Reshaping a minibinder against Bradyrhizobium AlkB

A phenylalanine on a helix, next to a largely hydrophobic sheet edge, marks the site considered here on AlkB, an alpha-ketoglutarate-dependent dioxygenase from Bradyrhizobium. All structures and verdicts on binding below come from computation, not experiment.

Target sequence: MASFGYRYDYGSRRLECAEPIPPWLNGIVAAIQSFGGASTEIGQILCTEYDRGVGIGWHRDKPHFDRIFGLSLGSACKFRFRCRTENGWERFTLDAAPRSLYLMAGDARQIWEHSIPPVEAPRYSITFRTMVETVRGAKASR

Starting binder, 89 residues: MKVVKTKMETLPDGRRRYTVEFDDGSRFSVTVRDKNGKPSKKVKSIFEENKGPLFELLAALKLLDNEKSTLYILENGILQEITYEPPEN

Predicted structure:
């Protein structure tokens, strides 16, 4: 696991500067920011390896992140989504092929939870996250 | 690149798929999960008026070299499944 930009320190309960975003990612970051349009500024990049049998339980990403662009590499995975409704749960599943790109924004970030069941072969993830306006403004001034 | 063909179809399950073919033979398709849904203005604009940002994103991620690449956009309760297919050899 490698993290660049900002990270949240649960001990201090604040965002801290992590390693700077490395120059070799600048082209990808620029392309994501151009695609995302105005106010798309990438504040964190997280590179993670998931071994065979590893999954991610139901969650939402931390609230200081806004939009999430994700690149799924290696093995295929099921990307499950759920949200609570008056009558229970609404669910859907993406079958994410190798080298899939996804964008989670708005309701996908605020209302829906997501999970990935254990994979049958190694999977790699690169996520590019923007910060919510208040966090972005405070950290950018530094 | 110029758009040379567009197609809109209703799939057997009721979902809508919008396909754009460019003069080099490459194609983008968008499938919207909501049966009555339409591709977002952002996605349609990129395909028909200016493919630049989406195409540049796929190129930067080296996704244009695959036989098929898929982008999923989950925003505002709408799932848009975008598929890119390169020109045939």

The binder's first helix lies against that phenylalanine, target F35, while its fourth strand pairs with the backbone of target L101, L103 and A105. Each round alters the parent sequence, meaning the best design so far. Replacements always name binder residues.

Round 1 tries K42→A + L71→Y. Binder loop residue K42 touches target F35 and hydrogen-bonds to its backbone, while binder L71, on the pairing strand, meets target L101. The variant scores far below the parent sequence. No reliable pose emerges, perhaps because alanine gives up the hydrogen bond or tyrosine crowds the strand.

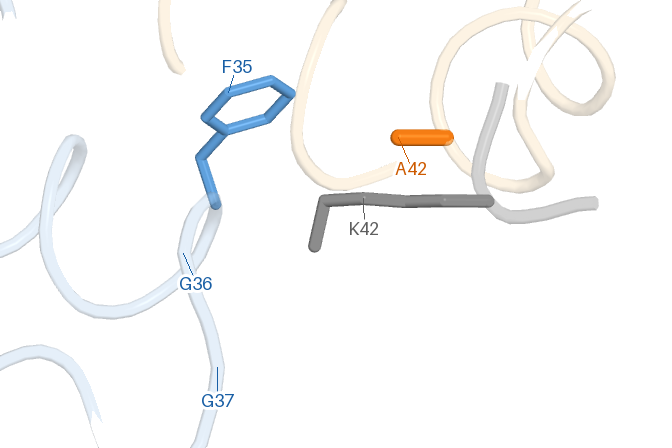
K42→A near target F35 and G36, with the old side chain gray, the new one orange and target residues blue. These views use one predicted model apiece and draw its polar contacts as dashes; only those that persist from model to model count as bonds in the text.

Round 2 makes L63→W + L74→Y. Binder L63, in a loop, rests on target R99, and binder L74, on the pairing strand, contacts target F81 and F92. Predicted affinity falls. The binder's placement becomes uncertain; either ring may be too large for a leucine's space.

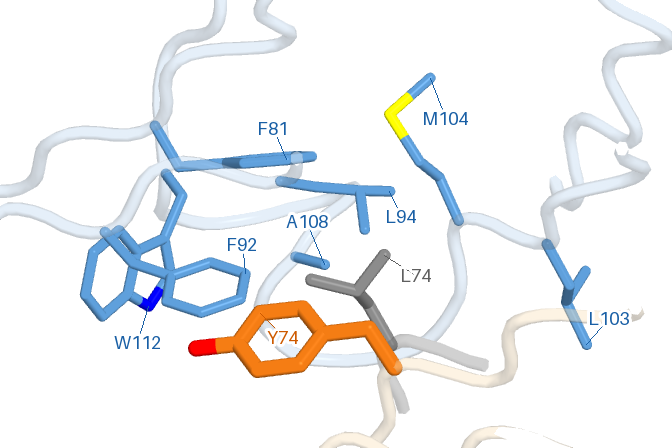
L74→Y among target F81, F92 and L94.

Round 3 combines L61→Y + L71→Y. Both leucines touch target L101, and binder L61, on the helix, also reaches target I28. The pair is predicted to impair binding severely. There is no dependable pose to explain why, though L71→Y has now featured in two large losses.

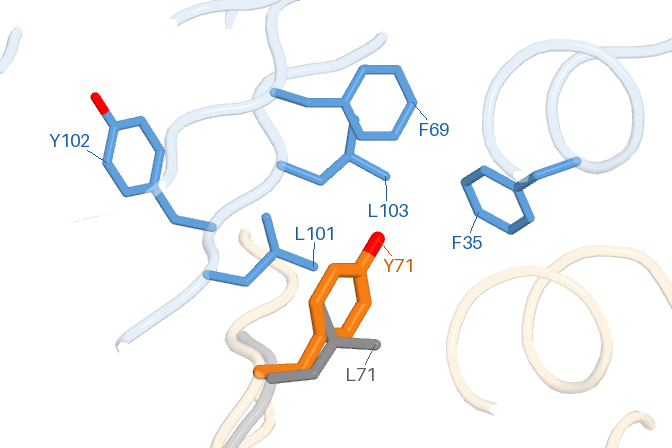
Binder L71→Y beside target F69, L101 and L103.

Round 4 introduces N50→R + Y72→F. Binder N50, on the helix, has no lasting contact. Binder Y72, on the pairing strand, lies against target L94 and Y102 and hydrogen-bonds to the backbone of target D95. Predicted affinity rises sharply, and both replacements enter the parent sequence.

Binder F72 loses that hydrogen bond but adds target A96, while R50 still lacks a steady partner. Elsewhere, binder L63 gains target L71 and L101, and binder E67 forms a salt bridge with target R99. A ring without a hydroxyl plausibly suits this greasy patch, although the two replacements are not tested apart.

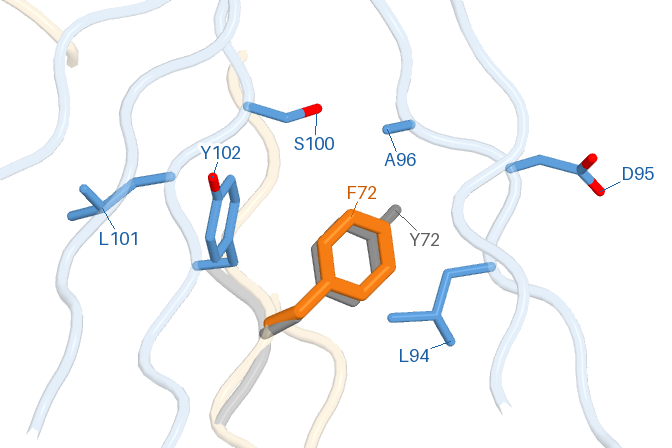
Y72→F with target L94, D95, A96 and Y102.

Round 5 tests K42→R + L61→F. The lysine touches target F35 and bonds to the backbone there and at G36; the leucine contacts target I28 and L101. This design scores above the parent sequence and takes its place.

Binder F61 keeps the leucine's partners and extends to target L71 and F128, while binder A60 settles against target I28. Binder R42 stays on F35 but loses the hydrogen bonds and approaches the like charge of target R67. Fuller occupation of a hydrophobic pocket therefore seems the likelier source of the gain.

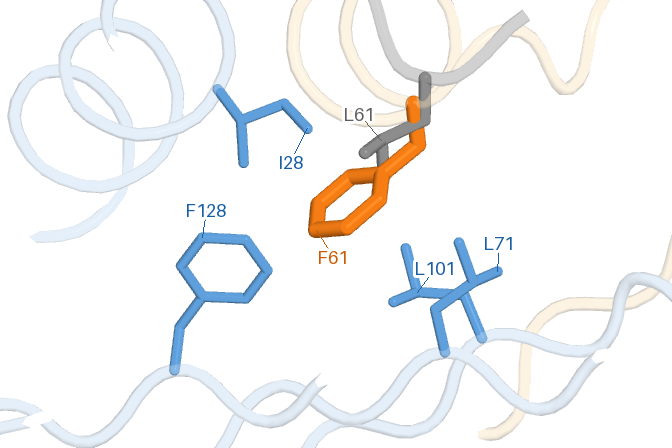
L61→F among target I28, L71, L101 and F128.

Round 6 applies L54→V + F61→L to the helix, where binder L54 leans on target F35 and F61 occupies the pocket just described. Predicted affinity falls. Valine still reaches F35, but leucine lets go of target L71 and F128, suggesting that the pocket prefers the longer reach of a ring.

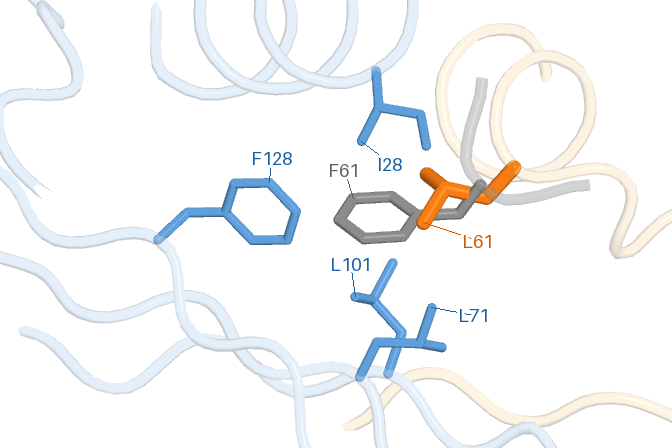
F61→L beside target I28, L71, L101 and F128.

Round 7 joins F61→L + F72→Y + E75→D. Binder F61 fills the pocket, F72 covers target L94, A96, S100 and Y102, and E75, on the same strand, touches target A105. The result scores far below the parent sequence. Aspartate keeps A105 and tyrosine regains the bond to target D95, while leucine again loses target L71 and F128. Removing both phenylalanines probably accounts for much of the drop.

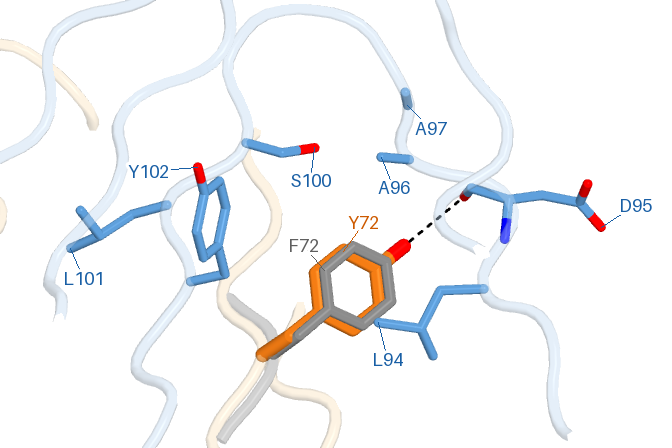
F72→Y near target L94, D95, A96 and Y102.

Round 8 brings F61→H + L63→F + G77→D. Binder F61 and L63 share target L71 and L101, while binder loop residue G77 grazes target D107. Predicted affinity falls steeply, and no convincing complex remains. A polar histidine in the pocket, a bulkier loop or an acid near D107 could each contribute.

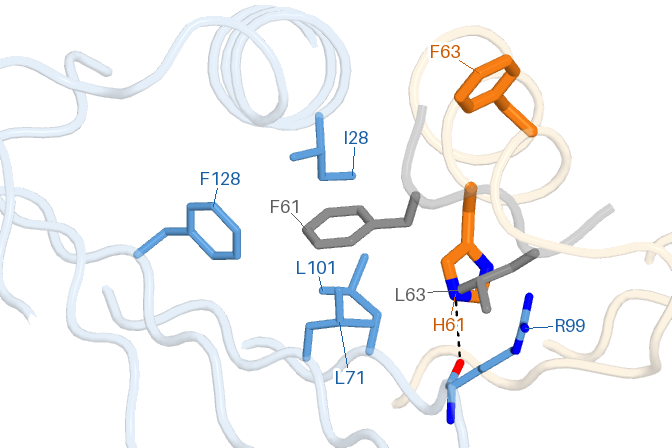
F61→H + L63→F with target I28, L71, R99, L101 and F128.

Round 9 places P53→L + E56→S in the helix. The proline sits against target F35, and the glutamate only brushes target A31. These replacements are predicted to impair binding greatly. The pose is unresolved, and the old contacts do not explain so large a loss.

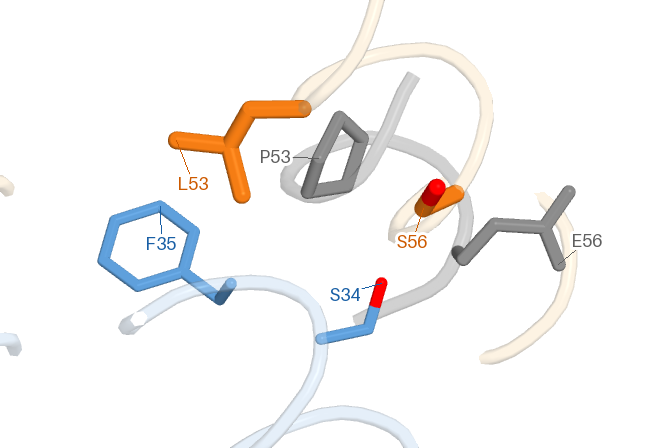
P53→L + E56→S near target S34 and F35, overlaid on the parent's pose.

Round 10 makes E75→M + G77→L, where the binder contacts target A105 and skims target D107. The variant scores far below the parent sequence and cannot be placed reliably. Possibly the loop needs glycine's small size or flexibility, which would also fit round 8.

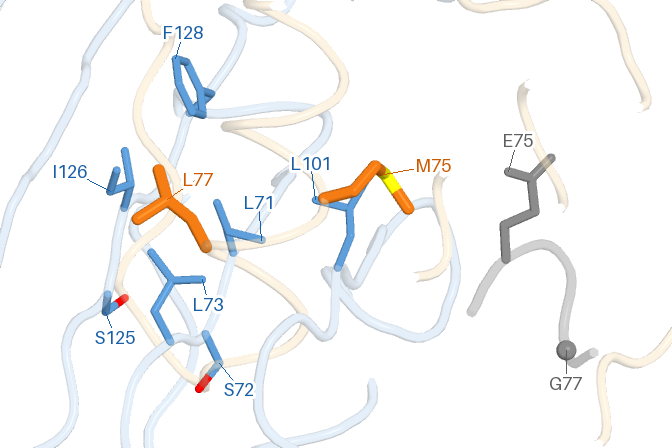
E75→M + G77→L overlaid on the parent's pose, with target L71, L73, L101 and F128 drawn.

Round 11 tries R42→K + L54→E + F61→L. Binder R42 and L54 both touch target F35, and F61 sits in its pocket. Predicted affinity falls a long way. Lysine finds no steady partner, glutamate lies against F35, and leucine keeps only target L101 from the pocket, adding a backbone bond to target R99. An underfilled pocket and a charge against a nonpolar ring are both likely costs.

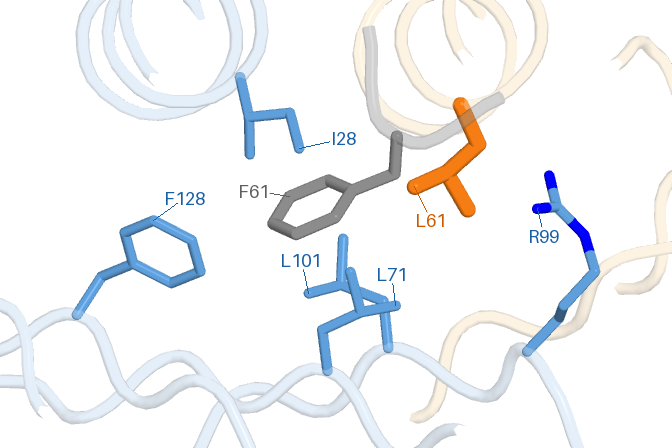
F61→L with target I28, L71, R99, L101 and F128.

Round 12 pairs L63→Y + L74→R. Binder L63 contacts target L71, R99 and L101, while binder L74 nestles among target F81, F92 and L94. The design scores far below the parent sequence, with no trustworthy pose. Burying arginine among hydrophobic groups is probably costly, and tyrosine may crowd the loop.

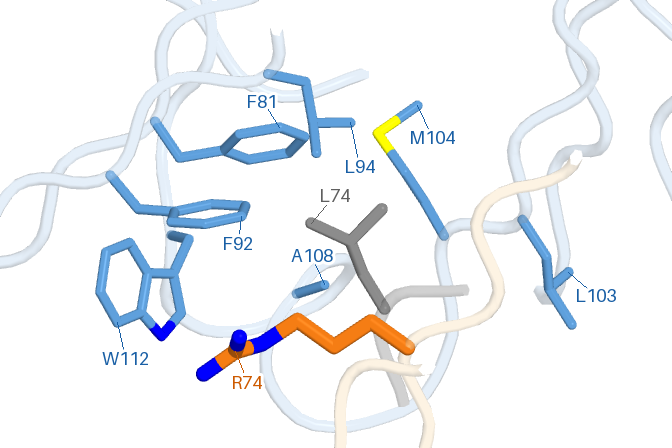
L74→R among target F81, F92, L94 and W112.

Round 13 tests P53→Y + F72→W + L74→Y. The proline meets target F35, and the two strand residues cover the surface around target L94. Together they are predicted to impair binding heavily. No clear pose results; every replacement adds bulk, so overpacking is a reasonable guess.

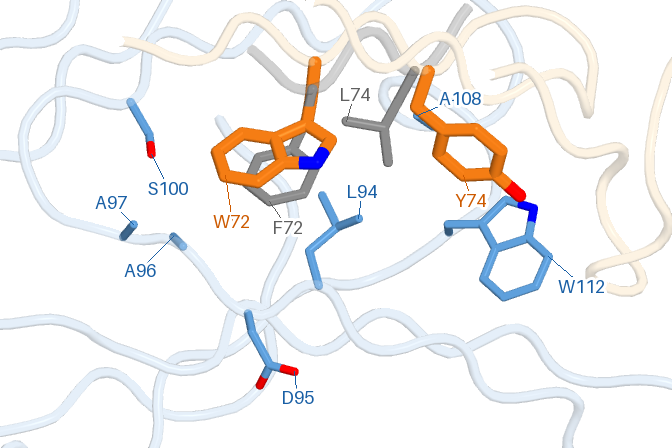
F72→W + L74→Y near target L94, A96, A108 and W112.

Round 14 introduces K35→Y + P53→K + L54→V. Binder K35, in a loop, has no stable contact, while P53 and L54 rest on target F35. Predicted affinity rises, and all three join the parent sequence.

Binder Y35 now lies against target F92, D107 and W112 and hydrogen-bonds to D107. Binder K53 still touches target F35 and bonds to the side chain and backbone of target S34. Binder V54 nearly leaves F35, R42 leaves it and R50 moves onto it, while binder R33 releases target F92. Tyrosine and lysine each combine packing with hydrogen bonding, so either could underlie the gain.

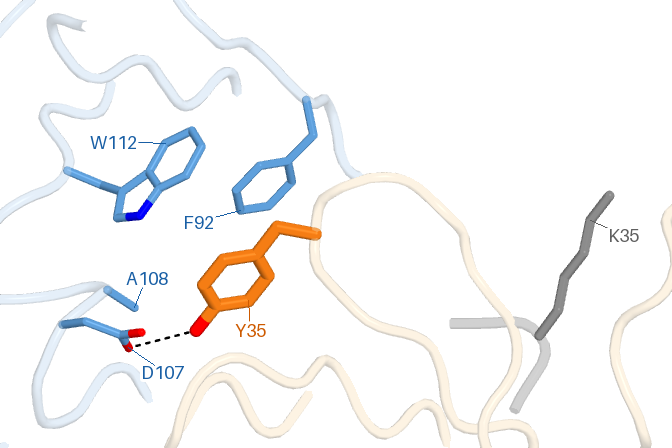
Binder K35→Y beside target F92, D107 and W112, with the old binder overlaid on the new pose.

Round 15 makes D65→H + L79→Y. Binder loop residue D65 forms a salt bridge with target R99, and binder L79, on the fifth strand, touches target L94. The variant scores below the parent sequence. Tyrosine keeps L94, but histidine has no lasting contact, making the lost charge pair a likely cause.

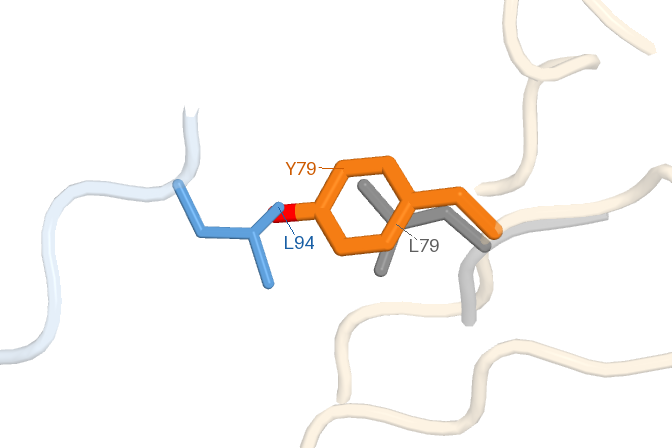
L79→Y against target L94.

Round 16 combines R33→E + F72→P. Binder R33, on the third strand, now has no steady partner, whereas F72 covers its hydrophobic patch and pairs with the backbone of target L101 and L103. Predicted affinity falls drastically, leaving no credible pose. Proline lacks both the ring and a backbone NH, so it probably disrupts packing and strand pairing together.

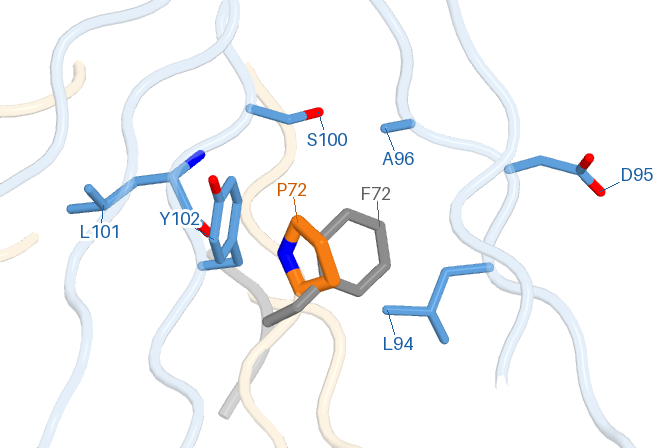
F72→P near target L94, L101 and Y102, overlaid on the parent's pose.

The best design comes from round 14 and scores far above the start. It carries K35→Y + K42→R + N50→R + P53→K + L54→V + L61→F + Y72→F, and its interface is modelled with confidence.

Final binder: MKVVKTKMETLPDGRRRYTVEFDDGSRFSVTVRDYNGKPSKRVKSIFEERKGKVFELLAAFKLLDNEKSTLFILENGILQEITYEPPEN

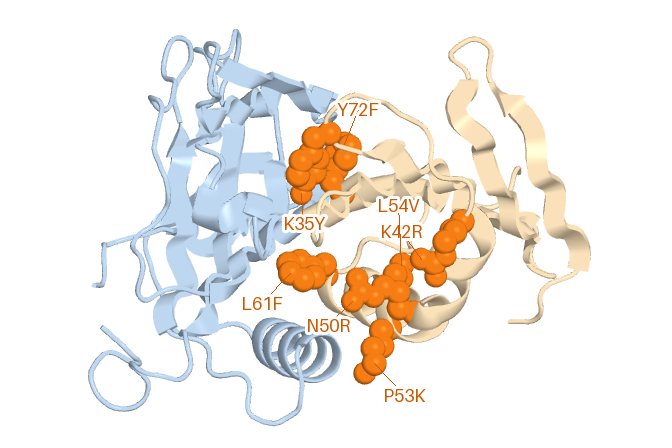
The final complex, with the target pale blue, the binder pale orange and side chains that differ from the start as orange spheres.

The predictions favor a binder whose positions 70, 72 and 74 pair with the target's sheet edge, with phenylalanine at 72 and leucine at 74 covering the adjoining hydrophobic surface. On the binder helix, they favor phenylalanine at 61, reaching target L71 and F128, supported by L63 in the loop and the untested L57. At the rim, the preferred design offers tyrosine at 35 to target D107 and W112, lysine at 53 to target S34 and F35, and acids at 65 and 67 to target R99.

The predictions disfavor proline in the pairing strand, smaller or more polar residues at binder position 61, rings at 63, tyrosine at 71 or 74, arginine at 74, glutamate at 54 and loss of glycine at 77. Because every round changes several residues, each of these preferences is an inference from combinations.